Target, a LuxR-type helix-turn-helix domain protein from Pseudomonadota: MSSENSIEARIASLTPRERDVLEHLVHGRSNKLTGVALGISPRTVEIHRGRVMKKMQAESFSHLVRMALQAGLLAEIDEE

Starting nanobody: QVQLVESGGGLAKPGGSLRLSCVATGTIGSVNDLGWYRQAPGKDRELVAEIFPGGVTLYADSVKGRFTISRDDAKNAVYLQMSDLKSEDTAVYYCNIVPYDESNPDPAPPEYWGQGTRVTVSS

The site was mostly helical. At its basic patch, target Arg51, Lys54 and Lys55, the binder's Asp33 (CDR1) and Glu50 (CDR2) formed salt bridges. CDR2 also covered target Ala9, Arg10, Ser13 and Gln57, while CDR3 reached Thr15 to Arg17 and Ile40 to His48. Numbering is sequential along each chain, without an antibody scheme. All structures and effects on binding were computed predictions, not measurements. Each trial was compared with the template, the best design up to that point.

Trial 1 made the CDR2 replacement P53I, with no appreciable predicted consequence for complex formation. Isoleucine rested against target Ser13 as proline had, suggesting that either aliphatic side chain fitted. Elsewhere, binder Asn32 gained hydrogen bonds to target Glu18 and Lys55, while binder Asp106 lost its salt bridge to Arg17. The template was unchanged.

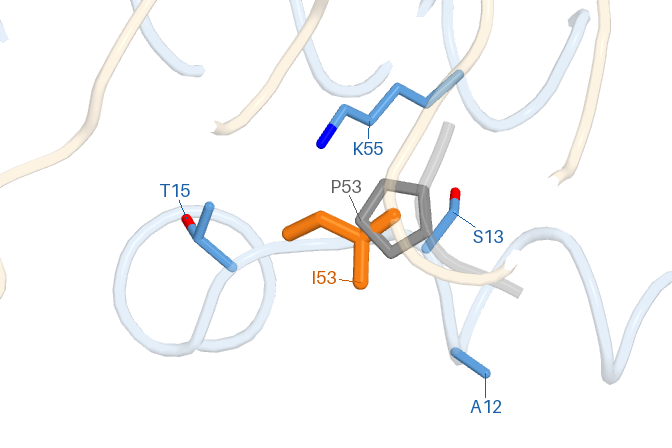
P53I beside target Ser13 and Lys55, with the old side chain gray, the new one orange and target residues blue. Only one of the repeated predictions is pictured each time, with dashes for its possible hydrogen bonds; the description keeps to bonds found in a majority of the models.

In trial 2, the CDR2 variant V56D/L58M was expected to bind far more weakly than the template. Val56 had packed against target Ala9, Arg10 and Ser13, and Leu58 against Lys54 and Gln57; the variant could not be placed reliably. Burying a carboxylate in place of valine may have been costly, although the replacements were not separated. Both were dropped.

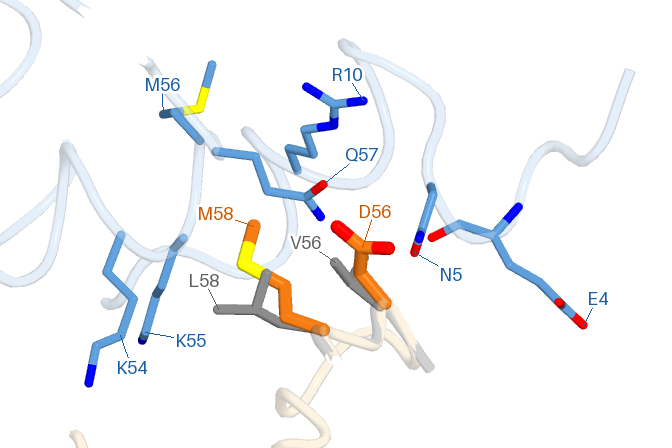
V56D/L58M laid onto the earlier design's pose, near target Arg10, Lys54 and Gln57.

With E50V, in trial 3, the binder ended up binding far worse in the prediction. Glu50 in CDR2 had lain against target Lys54 and formed a salt bridge with it, and with valine the docking became uncertain. A short, neutral side chain presumably left the lysine without its charge partner. Glu50 was retained.

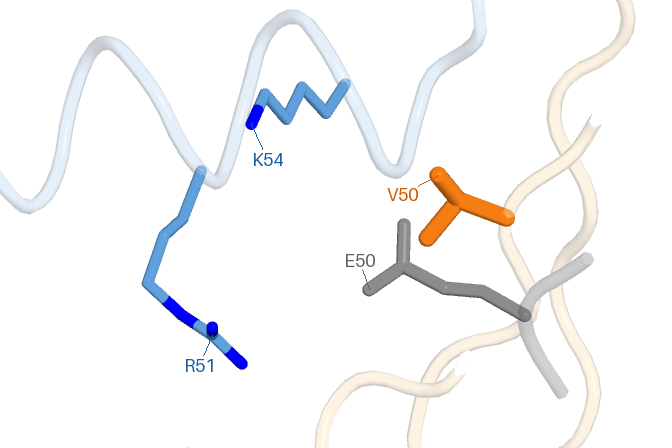
E50V with target Arg51 and Lys54.

Carrying Y100I/D106Y in CDR3, the trial 4 binder formed a weaker modelled interaction. Tyr100 had covered target Thr15 and Pro16, while Asp106 had paired with Arg17, hydrogen-bonded to His48 and touched Ile40 and Thr44. No dependable arrangement emerged for the variant, which was discarded. Tyrosine may have been too bulky at 106, but either replacement could have been responsible.

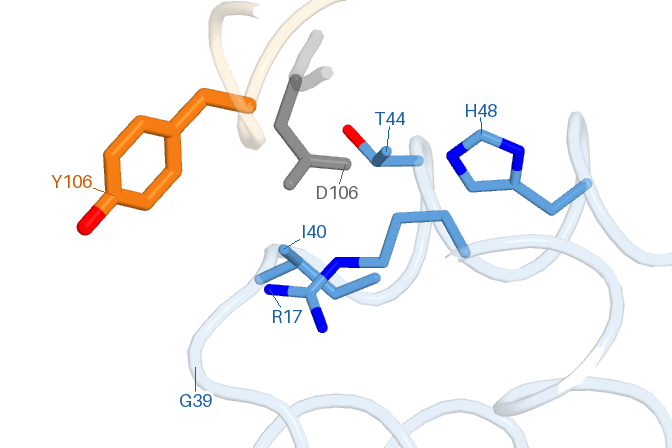
D106Y among target Arg17, Ile40, Thr44 and His48.

Trial 5 tested D106N, and its predicted consequence was a gain in binding. Asparagine exchanged the salt bridge to target Arg17 for a hydrogen bond, kept the Ile40 contact and gave up those with Thr44 and His48. Binder Pro109 now packed against His48. A neutral amide plausibly cost less to desolvate beside hydrophobic Ile40 while still engaging the arginine. This variant became the template.

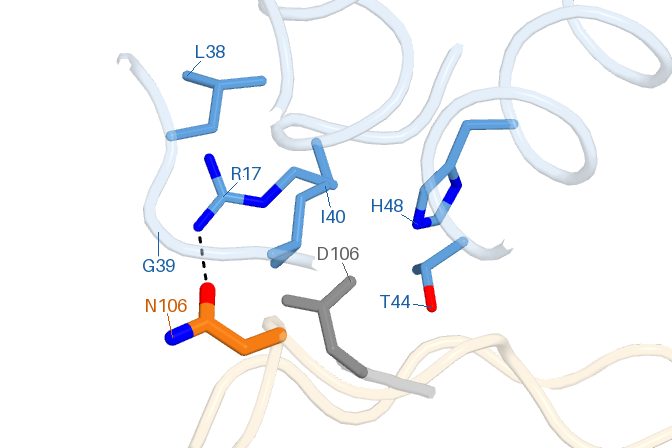
D106N among target Arg17, Ile40, Thr44 and His48.

For P99A/P107A, the CDR3 variant of trial 6, binding was expected to be stronger than the template's. Neither proline nor alanine at 99 touched the target consistently. Pro107 had grazed target Thr44 and His48, and Ala107 grazed only Thr44. These contacts did not explain the gain, though removing prolines may have let the loop settle more favorably. Both replacements were carried forward.

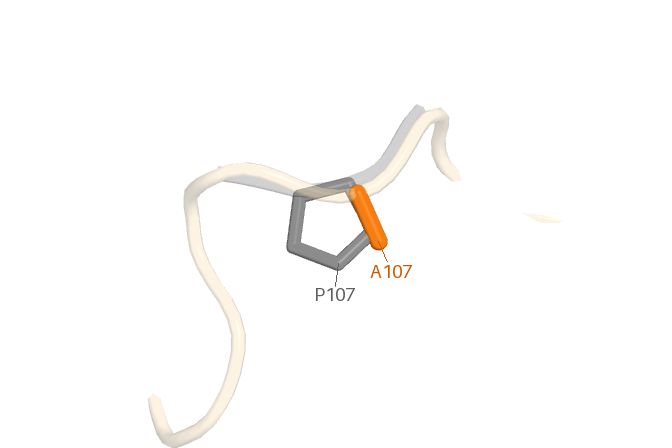
P107A, with no target residue close enough to be drawn.

In trial 7, L58K/N106D left the binder with far poorer predicted binding. Leu58 had packed against target Lys54 and Gln57, whereas lysine only brushed Lys54, perhaps repelled by its like charge. Unlike Asn106, the restored aspartate did not engage Arg17, and it made only glancing contact with Gly39, Ile40 and Thr44. Both positions thus lost their hold, and the template stood.

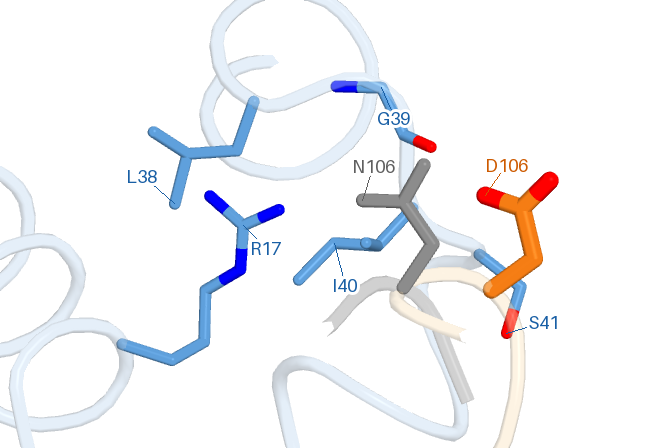
N106D near target Arg17, Gly39 and Ile40.

Bearing V56I/N106Q, the trial 8 binder formed a far weaker computed interaction. Ile56 kept valine's contacts with target Ala9 and Ser13 but lost Arg10. Gln106 hydrogen-bonded to the Gly39 backbone instead of engaging Arg17 and Ile40, suggesting that the longer side chain misplaced the amide. The loss could not be apportioned, and neither replacement was kept.

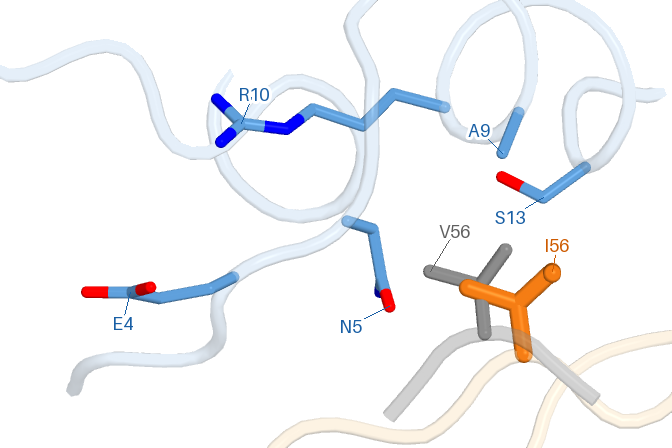
V56I beside target Ala9, Arg10 and Ser13.

Trial 9 introduced Y100E/A108R in CDR3, with essentially no predicted difference in complex formation. Glu100 only skimmed target Thr15, where tyrosine had packed. Arg108 packed against Thr44 and Ile47, which alanine had scarcely reached, but came close to the like charge of Arg43. Gains and penalties may have cancelled, and the template was retained.

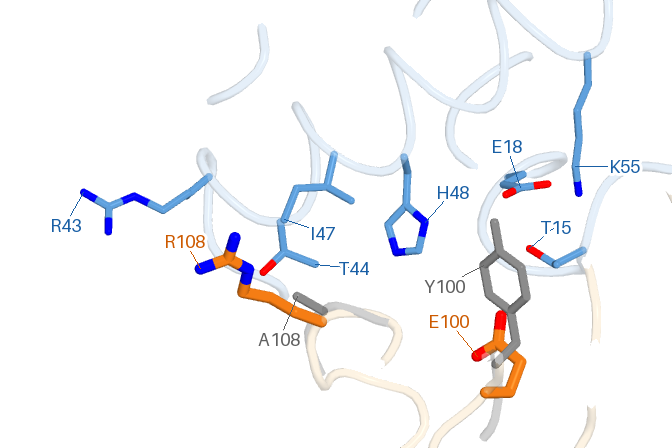
Y100E/A108R with target Thr15, Arg43, Thr44 and Ile47.

For T57I/Y100G, in trial 10, weaker binding was expected. Position 57 in CDR2 kept its hydrogen bond to target Asn5, which was made through the backbone. Gly100 lost tyrosine's contact with Thr15 and may also have loosened CDR3, although a cost from Ile57 could not be excluded. The pair was not adopted.

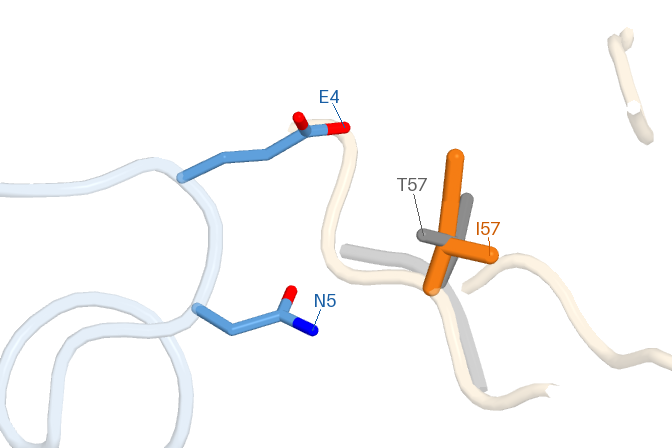
T57I next to target Glu4 and Asn5.

As for V98A in CDR3, tested in trial 11, the binder was predicted to bind far worse. Valine and alanine both made only marginal contact with target Arg51, so direct contacts explained little. Binder Phe52 lost its packing on Lys54, while binder Glu111 gained a salt bridge to Arg51. Valine may have supported the surrounding loops, and it was kept.

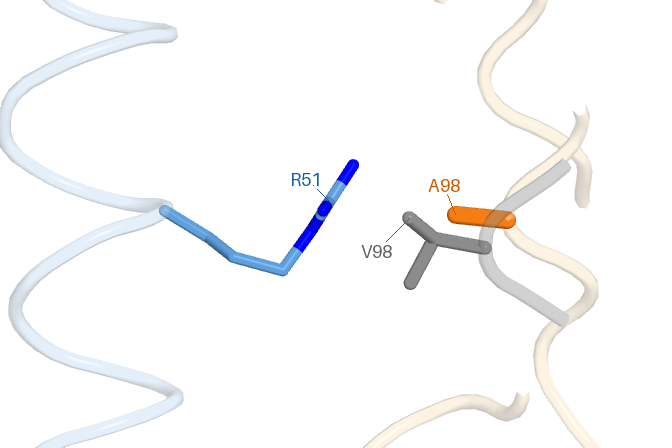
V98A beside target Arg51.

Carrying V56M/Y100T, the trial 12 binder roughly matched the template in modelled binding. Met56 kept target Arg10 and Ser13 and exchanged Ala9 for Lys55, while Thr100 lost steady contact with the target. Binder Asn32 took up packing on Thr15, and binder Phe52 shifted from Lys54 to Ser13, which may have compensated. The template did not change.

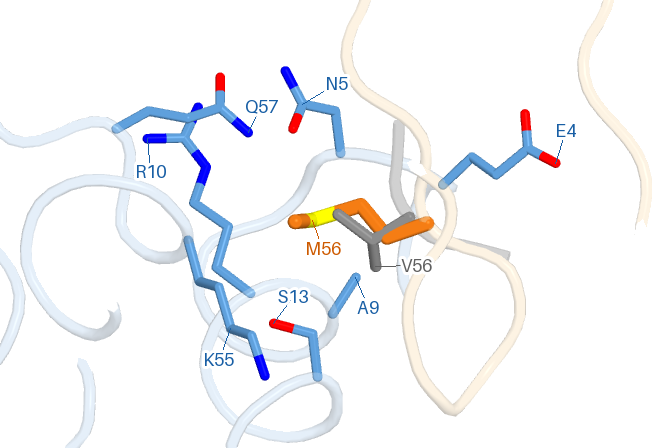
V56M among target Ala9, Arg10, Ser13 and Lys55.

Trial 13 made the CDR1 replacement N32S, and the predicted effect on complex formation was negligible. Serine hydrogen-bonded to target Lys55, whereas asparagine had lacked a consistent partner in the template. Such a bond may offer little advantage over hydration of the same groups. Asn32 remained.

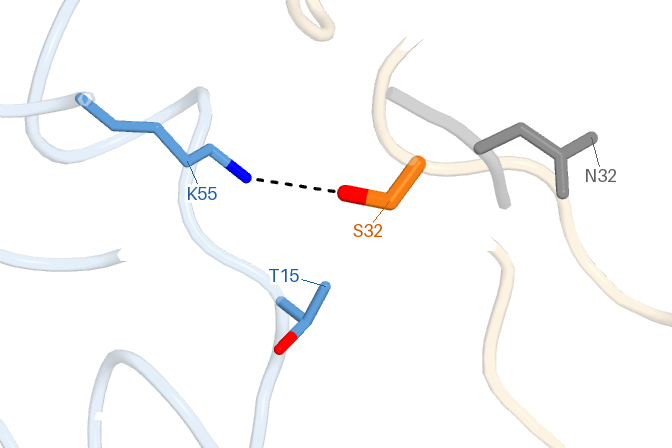
N32S with target Thr15 and Lys55.

In trial 14, P53W/P109L was expected to bind far more weakly. Pro53 had lightly touched target Ser13, whereas tryptophan lay on Leu14 and Thr15. Leu109 in CDR3 added Arg51 to proline's contacts with Ile47 and His48. However, the binder lost Phe52 packing on Lys54 and the hydrogen bonds from Thr57 to Asn5 and Asn106 to Arg17. The added bulk may have displaced the loops, and both replacements were dropped.

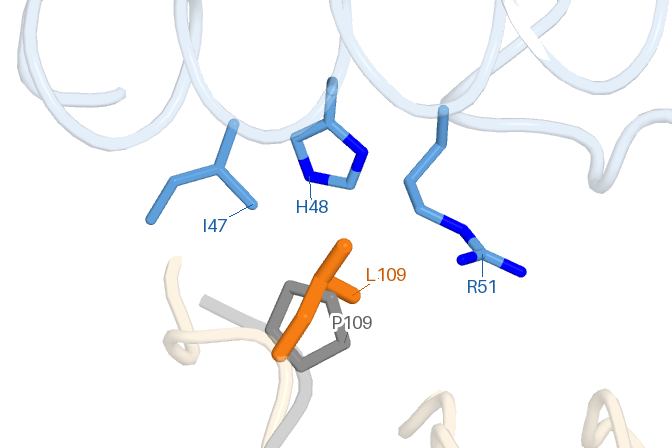
P109L against target Ile47, His48 and Arg51.

With D33V/A107V, in trial 15, predicted binding ended up far worse. Asp33 had formed salt bridges to target Arg51 and Lys55, despite lying near acidic Glu18, while Ala107 had only grazed Thr44. The variant's placement was unreliable. Loss of the carboxylate was the likelier cause, though it was not tested alone, and the template stood.

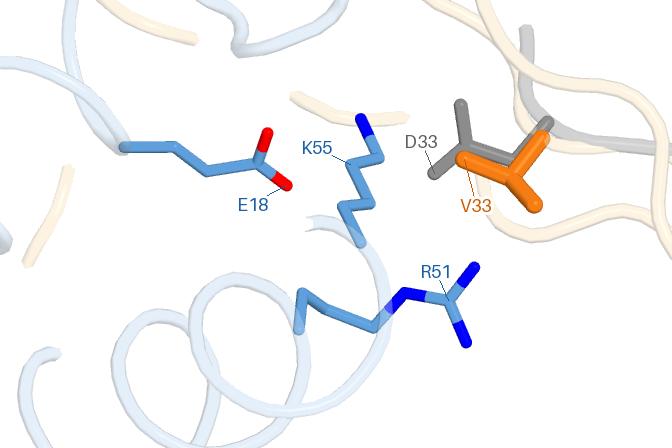
D33V laid onto the earlier design's pose, near target Glu18, Arg51 and Lys55.

Bearing G29F/L58I, the trial 16 binder formed a stronger computed interaction. Position 29 in CDR1 had no persistent target contact before or after, and Ile58 packed against target Lys54 and Gln57 as leucine had. The contacts did not explain the gain; a stiffer CDR1 or a better fit at 58 was possible. This variant became the template.

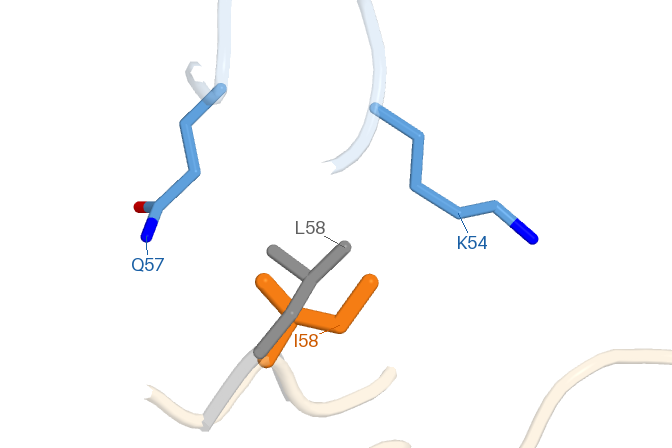
L58I against target Lys54 and Gln57.

Trial 17 restored two starting residues through N106D/A107P, and the predicted consequence was a large loss. Asp106 kept the contact with target Ile40 but hydrogen-bonded to Thr44 instead of Arg17, and position 107 remained peripheral. Binder Val98 and Tyr100 also lost their packing on Arg51 and Arg17, respectively, suggesting a shift of CDR3. Asn106 and Ala107 were retained.

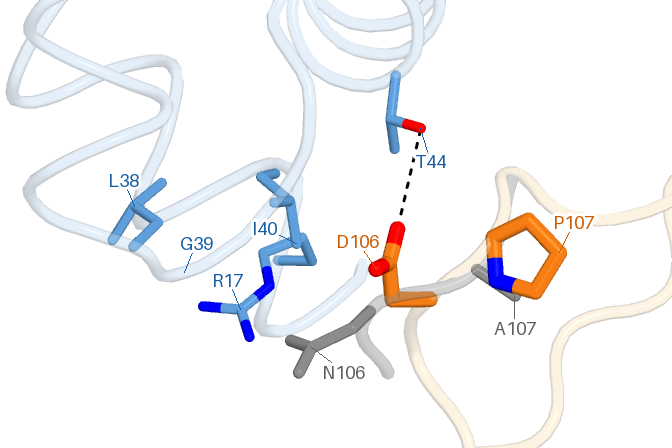
N106D/A107P near target Arg17, Ile40 and Thr44.

For P53Y, in trial 18, binding was expected to be far weaker than the template's. Tyrosine only brushed target Ser13, against which proline had packed. Binder Asp33 and Val56 lost packing on Lys55 and Arg10, although binder Tyr100 gained hydrogen bonds to Glu18 and Arg51. Taken with the isoleucine and tryptophan variants, this suggested too little room for an aromatic ring. Pro53 was kept.

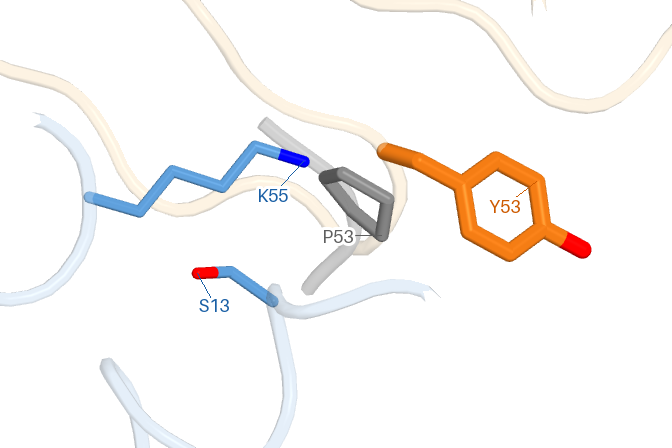
P53Y beside target Ser13 and Lys55.

The best design overall came from trial 16 and carried G29F/L58I/P99A/D106N/P107A. It had a confidently modelled interface and was predicted to bind far better than the starting nanobody.

Final sequence: QVQLVESGGGLAKPGGSLRLSCVATGTIFSVNDLGWYRQAPGKDRELVAEIFPGGVTIYADSVKGRFTISRDDAKNAVYLQMSDLKSEDTAVYYCNIVAYDESNPNAAPPEYWGQGTRVTVSS

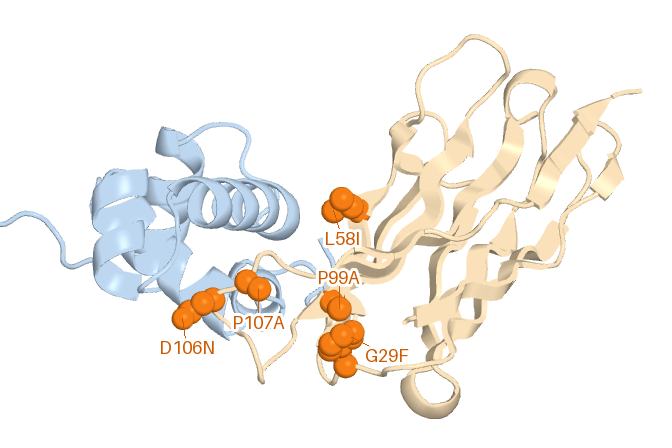
The whole final complex, with the target pale blue, the binder pale orange and side chains differing from the start as orange spheres.

Overall, the predictions favored binder carboxylates at 33 and 50 facing target Arg51, Lys54 and Lys55, with Phe52 packed against the lysines. They favored proline or isoleucine at 53, a hydrophobic residue at 56 over target Arg10 and Ser13, and a branched aliphatic residue at 58 against Lys54 and Gln57. In CDR3, they favored Val98 and the short neutral amide of Asn106 beside target Arg17 and Ile40, with Pro109 resting on Ile47 and His48. Alanines at 99 and 107, and Phe29 with Ile58, were beneficial as pairs, while positions 32, 100 and 108 tolerated some variation. The clearest changes to avoid were removing the charge at 50, shortening Val98 and placing an aromatic ring at 53. On the evidence of paired replacements only, the predictions also disfavored valine at 33, charge at 56 or 58, and longer side chains at 106.